# Side-chain replacements in a minibinder

The target is the Metanogen output domain-containing protein from the Asgard group, possibly a single domain of it.

Target sequence: MGRDKRRLGQLKFIASMFQMVMKELDNVMGPESIRTIFRLIGERQGEAIEKRMKDKFNVDNWTPEILADKLIQDVFNPALGEGQAEIKVSDDEMIISLGVCPFQRAGIDTSDKFYCTYTEGLIETVAQKALGNVSFKSDELISEGKSCCTFDLKLT

Starting binder sequence: SSAFLIFQLRDIRDVTKLVTKIVKHMPLSQKVKDWPKKPLNGMAKTLREMLDDLGADDSEELREILESLLEATETFIEVLSQ

Computed backbone of the complex, before any changes:
């Protein structure tokens, strides 16, 4: 049995046990508590990612094109696998499409969507730190039965 | 790959640490506190197995996150026992 396959199984077990605990705590703490925790952790990761990438790639001023390139290279490809992320940049819009949900790949049932708030917080925060005032919207989510997660950033 | 594993384990650790801080200050019954201990002990056991299976070709980052998540899990169990 391959080491990678065994480790994926171990991760799925850990994630399943963790999810059981989070679901029960969500019932006790109130419906928004766990979502808020995931959102806050996502936001902190987005902030840390922007700082790390700015330093690593020696960026003076972000453009949407540079941000898109570095997000795919340094964040989405490592986390999701090569080719699972696509970012389309236009004059006033950046559309991020993720073909894989990393939580579902880890065996997590995402129907509660509190894991989605992590991804939303991460993407919104990295974009706001890099590009300033942006308007963020989740268009499609894999957790809702769509083929991709799609996030729409309006650049102002 | 190692990057995917590290990403997922880091997220679980960060959530676990924050939830532990919140739970520590909640007026929860011992019955409510006891329920999560079994799945948390299952997590801890599996993390120890993963640490035991690390080889020379594994990154220091993977070792660090496994150790950190194990510590966070054990701390959570401890808080639930108070």
């Amino acid at each position: 049995m391959g080491r990678d396959k065994r480790r994926l199984g171990q991760l799925k077990f850990i994630a399943s046990m963790f999810q059981m605990v989070m679901k029960e705590l969500d019932n006790v703490m109130g419906p928004e508590s766990i979502r808020t925790i995931f959102r806050l952790i996502g936001e902190r990761q987005g902030e840390a990612i922007e700082k790390r990438m700015k330093d690593k790639f020696n960026v003076d001023n972000w453009t949407p094109e540079i941000l898109a390139d570095k997000l795919i290279q340094d964040v989405f490809n490592p986390a999701l696998g090569e080719g699972q992320a696509e970012i389309k940049v236009s004059d006033d819009e950046m559309i991020i499409s993720l073909g894989v949900c990393p939580f579902q790949r880890a065996g997590i049932d995402t129907s509660d969507k509190f894991y989605c708030t992590y991804t939303e917080g991460l993407i919104e925060t990295v974009a706001q730190k890099a590009l300033g005032n942006v308007s963020f919207k989740s268009d499609e989510l894999i957790s809702e039965g769509k083929s991709c997660c799609t996030f729409d950033l309006k650049l102002t | 790959s190692s990057a995917f594993l590290i990403f997922q384990l880091r997220d679980i650790r960060d959530v676990t640490k924050l939830v532990t801080k919140i739970v520590k200050h909640m007026p929860l019954s011992q019955k409510v506190k006891d329920w999560p201990k079994k799945p948390l002990n299952g997590m801890a056991k599996t993390l120890r197995e993963m640490l035991d299976d690390l080889g020379a070709d594994d990154s220091e980052e993977l070792r660090e996150i496994l150790e950190s998540l194990l510590e966070a899990t054990e701390t959570f169990i401890e808080v639930l026992s108070q």

All structures and binding outcomes here are computed predictions rather than measurements.

## 1. R10N/M43Y

Binder R10, in helix 1, grazes target Q45, while binder M43, in helix 2, rests against target I14, M17 and F18. Is R10N/M43Y predicted to bind better than the baseline, the best design so far and initially the starting sequence?

Result: No, it is a far poorer binder in the prediction, and the baseline stands. The binder cannot be placed reliably on the target, so contacts offer no explanation, and neither replacement can be blamed alone.

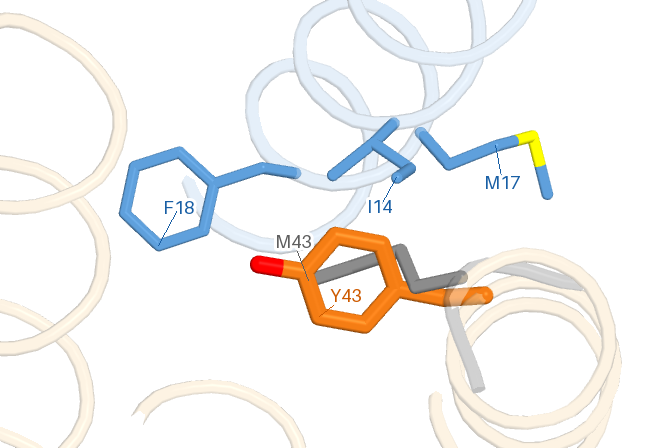
M43Y beside target I14, M17 and F18, with the old side chain gray, the new one orange and target residues blue. Dashes in these pictures mark polar contacts in a single prediction; the description keeps to bonds found in a majority of the models.

## 2. I22E

Binder I22, in helix 1, lies against target M29 and I37. Does I22E weaken or strengthen the modelled grip?

Result: It greatly weakens the modelled grip and is dropped. The glutamate keeps target I37 but loses M29, and its charge probably suits this nonpolar patch poorly.

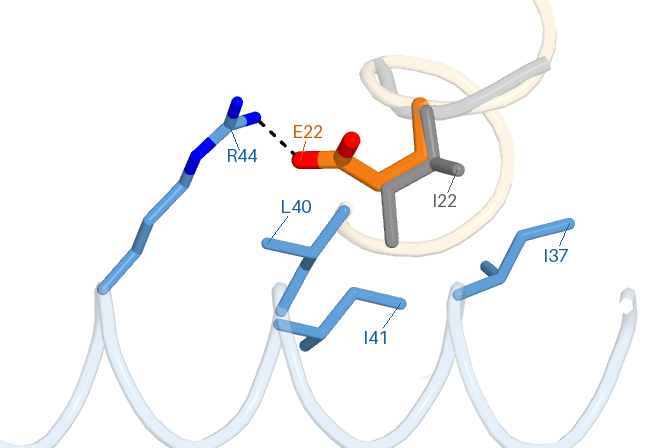
I22E near target I37, L40, I41 and R44, with the old binder superimposed on the new pose.

## 3. M43F/T46V

In binder helix 2, M43 touches target I14, M17 and F18, and T46 touches target Q10, F13 and I14. Does M43F/T46V hurt predicted binding?

Result: Yes, predicted binding suffers badly, and neither replacement is kept. Valine preserves the threonine's contacts, but phenylalanine loses target M17, and binder helix 1 loses contacts with target L11 and A106. A rigid ring may fit less well than flexible methionine, although T46V could also contribute.

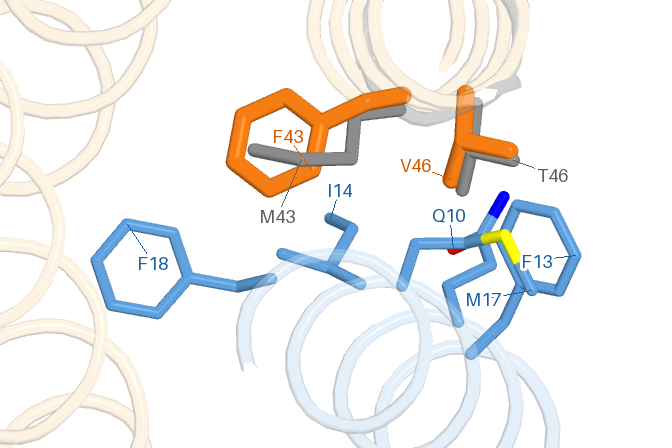
M43F/T46V with target Q10, F13, I14, M17 and F18.

## 4. V15E

Binder V15, in helix 1, sits against target F18 and F38. Would one expect V15E to bind less well than the baseline?

Result: Yes, much weaker binding is expected, so valine stays. Glutamate touches the same rings and adds target I41, while contacts with target P102 and A106 are lost elsewhere. The likely cost is burying a charge among hydrophobic side chains.

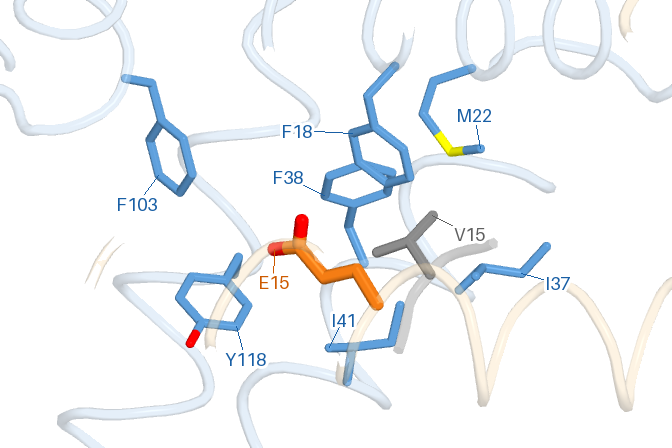
V15E among target F18, M22, F38 and I41.

## 5. F4Y

Binder F4, early in helix 1, contacts target L11, P102, R105 and A106. What happens to computed binding with F4Y?

Result: Computed binding stays about level, and the baseline is unchanged. Tyrosine still meets target L11, P102 and R105 and hydrogen-bonds to the backbone of P102 and A106, while binder Q8 loses target A106. The new bonds may only repay the cost of taking the hydroxyl out of water.

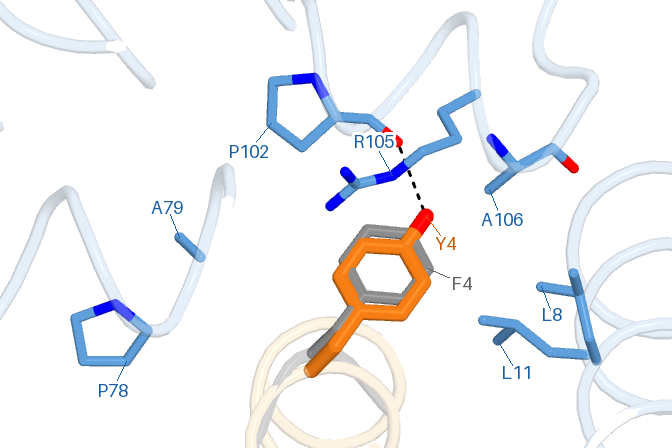
F4Y with target L11, P102, R105 and A106.

## 6. R10Y

Binder R10, in helix 1, makes only glancing contact with target Q45. Is the R10Y variant predicted to be a weaker or stronger partner?

Result: Far weaker, the prediction suggests, and it is set aside. Tyrosine finds no lasting partner. Elsewhere, contacts shift: binder L5, F7 and Q8 lose target R7, A79 and L11 respectively, while binder V15, M50 and D53 make new contacts. The effect may be indirect, since local contacts do not explain its size.

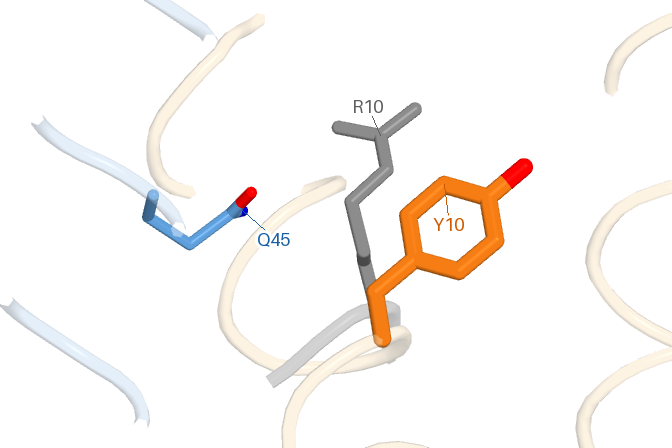
R10Y and target Q45.

## 7. R10L

The same binder arginine, at the edge of target Q45, now becomes leucine. Is the R10L variant a better predicted binder than the baseline?

Result: No, it is predicted to be poorer, so arginine remains. Leucine has no stable target contact, binder F7 and Q8 lose their hold on target P102, and Q8 also leaves target A106. Every variant lacking R10 fares worse, suggesting that its charge or reach helps position helix 1.

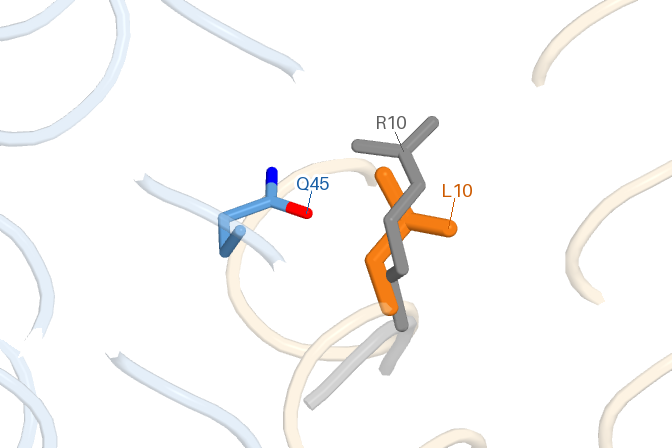
R10L and target Q45.

## 8. S2N/P36L

Binder S2, in helix 1, has no consistent target contact, and binder P36, in helix 2, touches target V21. Does S2N/P36L weaken or strengthen the modelled grip?

Result: It strengthens the modelled grip, and both replacements enter the baseline. Asparagine just brushes target R7, while leucine spans target V21, E24 and L25. Binder V15 gains target I41, and binder F76 loses target L25. Leucine plausibly covers more surface and suits a helix better than proline, but its contribution cannot be separated from that of S2N.

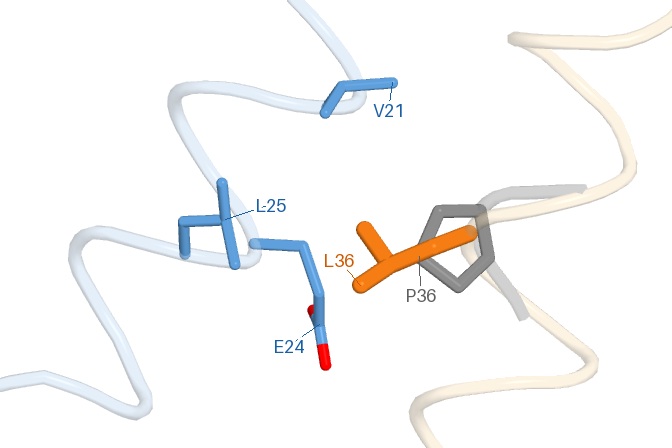
P36L with target V21, E24 and L25.

## 9. I12L

Binder I12, in helix 1, nestles against target A15 and F18. Does I12L hurt predicted binding?

Result: Yes, predicted binding suffers, and isoleucine is retained. Leucine keeps only target F18. Binder L9 also loses target L11, and binder D11 loses its hydrogen bond to target Y118. Since the two side chains are isomers, the position of the branch probably matters here.

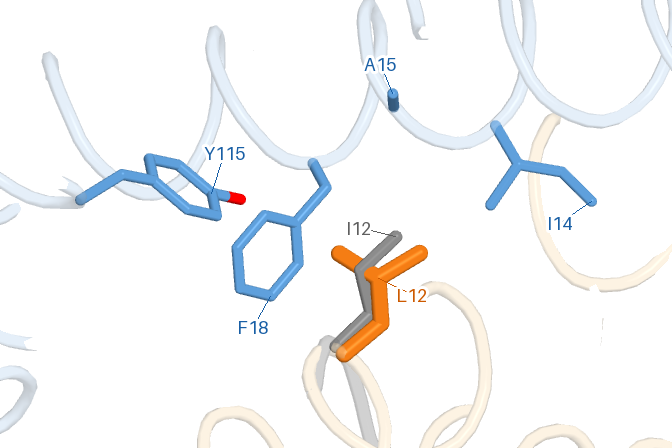
I12L near target I14, A15 and F18.

## 10. D57L

Binder D57, in a loop, forms a salt bridge with target R3. Would one expect D57L to bind less well than the baseline?

Result: No, comparable binding is expected, and the baseline stands. Leucine gives up the bridge and finds no steady substitute. This ion pair probably adds little, as is common where water competes for both charges.

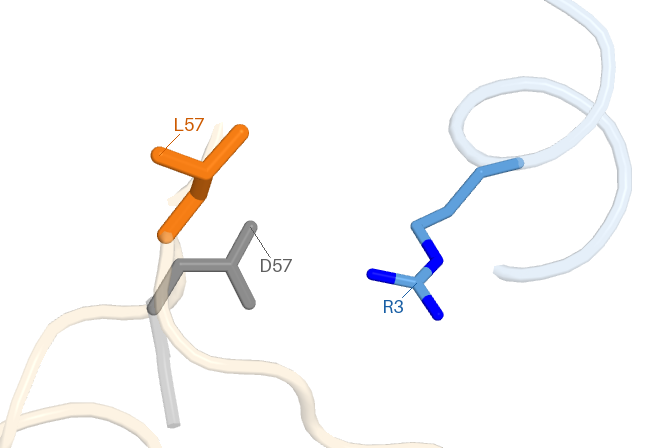
D57L and target R3.

## 11. L5A

Binder L5, in helix 1, leans on target R7 and L11. What happens to computed binding with L5A?

Result: Computed binding deteriorates, so leucine stays. Alanine scarcely reaches target L11. Binder F4 loses that residue too, and binder F7 loses target P102 and F103. Leucine's bulk seems to help seat this end of the helix.

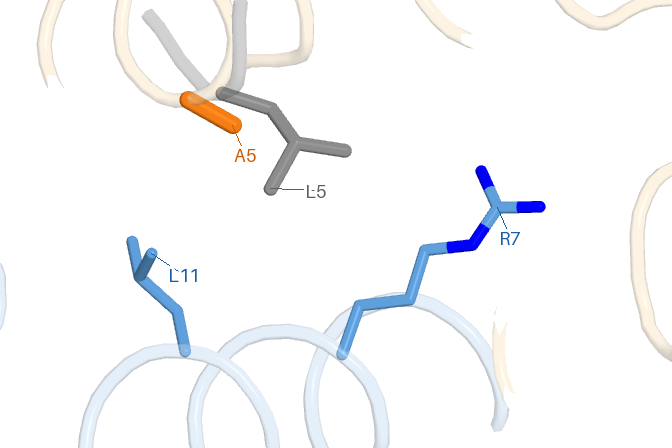
L5A with target R7 and L11.

## 12. F4L/L9F

In binder helix 1, F4 contacts target L11, P102, R105 and A106, and L9 also meets target L11. Is the F4L/L9F variant predicted to be a weaker or stronger partner?

Result: Apparently neither, as predicted binding is similar, and the pair is not adopted. Binder L4 retains only target L11, F9 reaches target L11 and I14, and binder I12 loses target A15. A gain at one position may offset a loss at the other, or both may simply be tolerant.

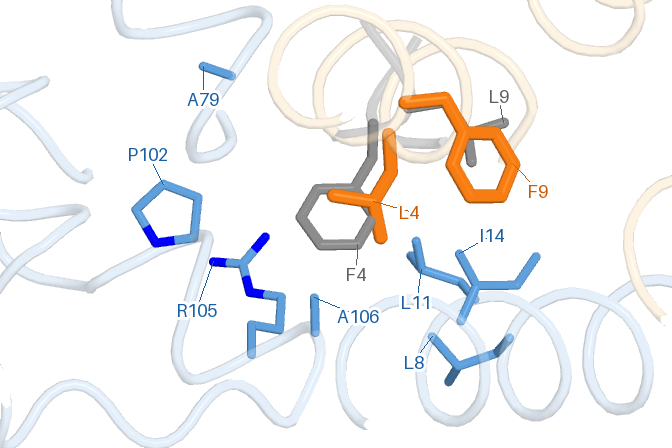
F4L/L9F with target L11, I14, P102, R105 and A106.

## 13. Q8M

Binder Q8, in helix 1, touches target L11, F103 and A106 and hydrogen-bonds to the backbone of target P102. Is the Q8M variant a better predicted binder than the baseline?

Result: Yes, it is predicted to bind better and becomes the baseline. Methionine fits against target L11, P102, F103 and A106. Among nearby shifts, binder F7 trades target F103 for Y118, and binder D11 gains target F103 but loses its hydrogen bond to Y118. The largely nonpolar pocket probably rewards a hydrophobic side chain more than glutamine's hydrogen bond.

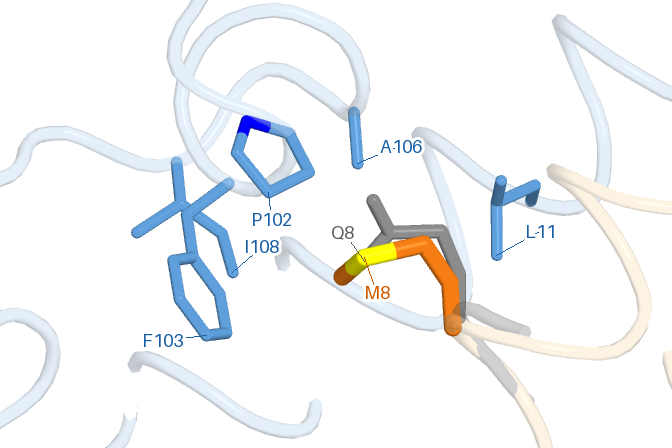
Q8M among target L11, P102, F103 and A106.

## 14. F7K/V32K

Binder F7, in helix 1, lies against target A79, P102 and Y118, and binder V32, in helix 2, touches target V28. Does F7K/V32K weaken or strengthen the modelled grip?

Result: It sharply weakens the modelled grip, and both replacements are dropped. Binder K7 hydrogen-bonds to target Y118 but loses the ring's packing. Binder K32 keeps target V28 and adds a salt bridge to target E24. Lost nonpolar contact may outweigh the new polar bonds, though neither replacement is tested alone.

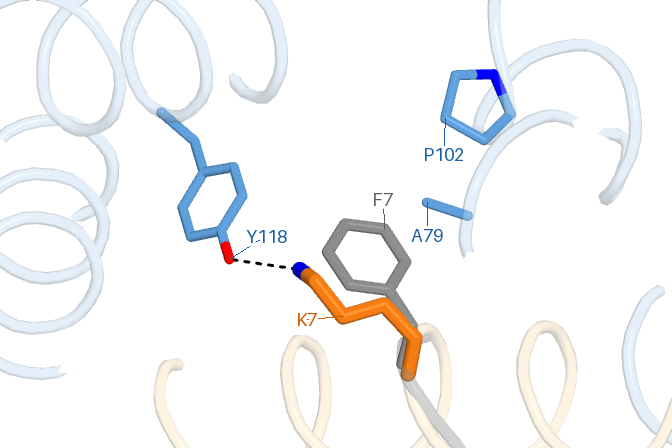
F7K with target A79, P102 and Y118.

## 15. D53N

In the current baseline, binder D53, in helix 2, only skims target R6, R7 and Q10. Does D53N hurt predicted binding?

Result: No, it is essentially neutral in the prediction, and aspartate stays. Asparagine remains in faint contact with target R6 and R7, so the charge seems to matter little here.

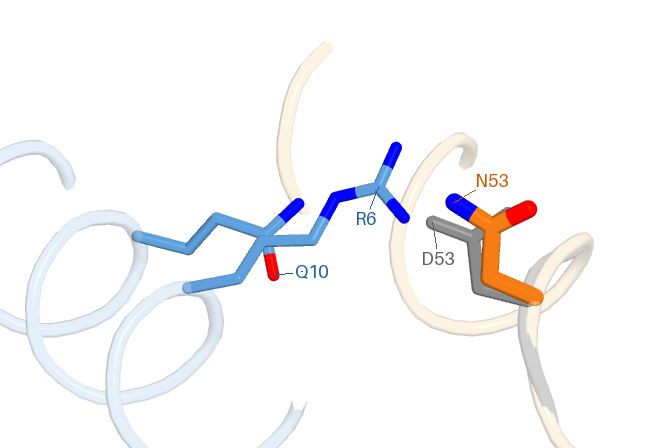
D53N near target R6 and Q10.

## 16. I12V/V23I

In binder helix 1, I12 now contacts target F18, and V23 contacts target L25. Would one expect I12V/V23I to bind less well than the baseline?

Result: No, similar binding is expected, and the baseline is unchanged. Binder V12 keeps target F18, while I23 lightly brushes target L25 and M29. Valine, unlike leucine, shares isoleucine's branch next to the backbone, which may explain the tolerance at position 12, although the paired replacements could mask each other.

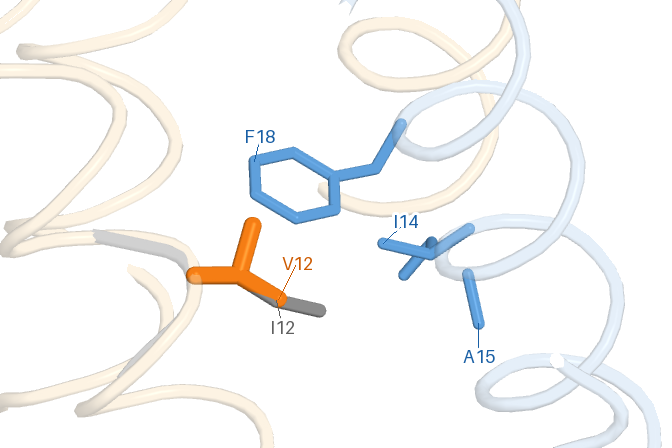
I12V with target I14, A15 and F18.

## 17. D11V

Binder D11, in helix 1, rests against target F103 and Y118, without its earlier hydrogen bond. What happens to computed binding with D11V?

Result: Computed binding improves, and D11V joins the baseline. Valine touches the same aromatic rings, and binder F76, in helix 3, regains target L25. The likely benefit is removing a poorly compensated charge from a hydrophobic surface.

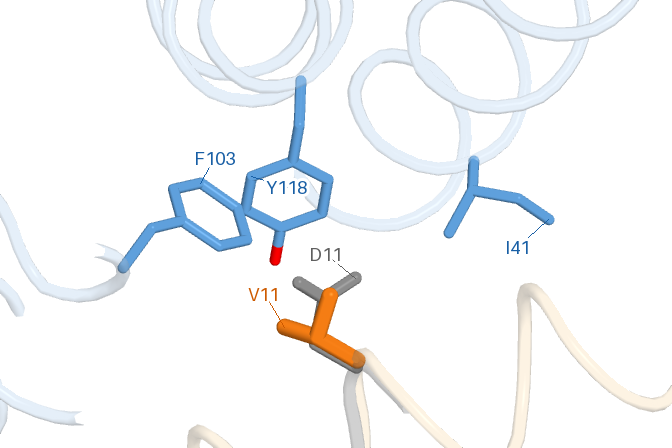
D11V with target I41, F103 and Y118.

## The best design and what the predictions favor

The best design carries S2N/Q8M/D11V/P36L. It has a confidently modelled interface and is predicted to bind far better than the start.

Final binder sequence: SNAFLIFMLRVIRDVTKLVTKIVKHMPLSQKVKDWLKKPLNGMAKTLREMLDDLGADDSEELREILESLLEATETFIEVLSQ

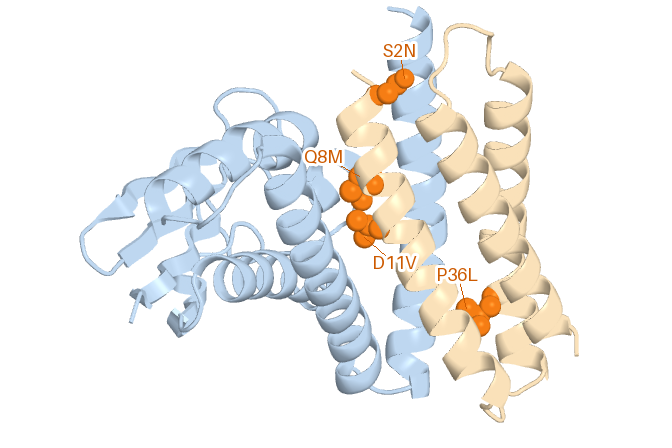
The final complex, with the target pale blue, the binder pale orange and side chains that differ from the start as orange spheres.

The predictions favor a broad hydrophobic face formed mainly by binder helices 1 and 2. In helix 1, F7, M8 and V11 cover the region around target P102, F103 and Y118, with nonpolar side chains preferred at 8 and 11. Binder position 5 favors leucine's bulk against target L11, and position 12 appears to prefer a beta-branched residue against target F18. Positions 15 and 22 favor nonpolar residues facing target F18, F38, M29 and I37. In helix 2, the favored design sets L36 against target V21 and L25, and M43 against target I14, M17 and F18, though evidence for both comes from paired replacements.

The predictions disfavor glutamate at binder positions 15 and 22, and replacing R10 despite its sparse contact. Lysine at 7 and aromatic rings at 43 are suspect, again only from paired replacements. Extra hydrogen bonds at position 4 and the acidic charges at 53 and 57 make little predicted difference.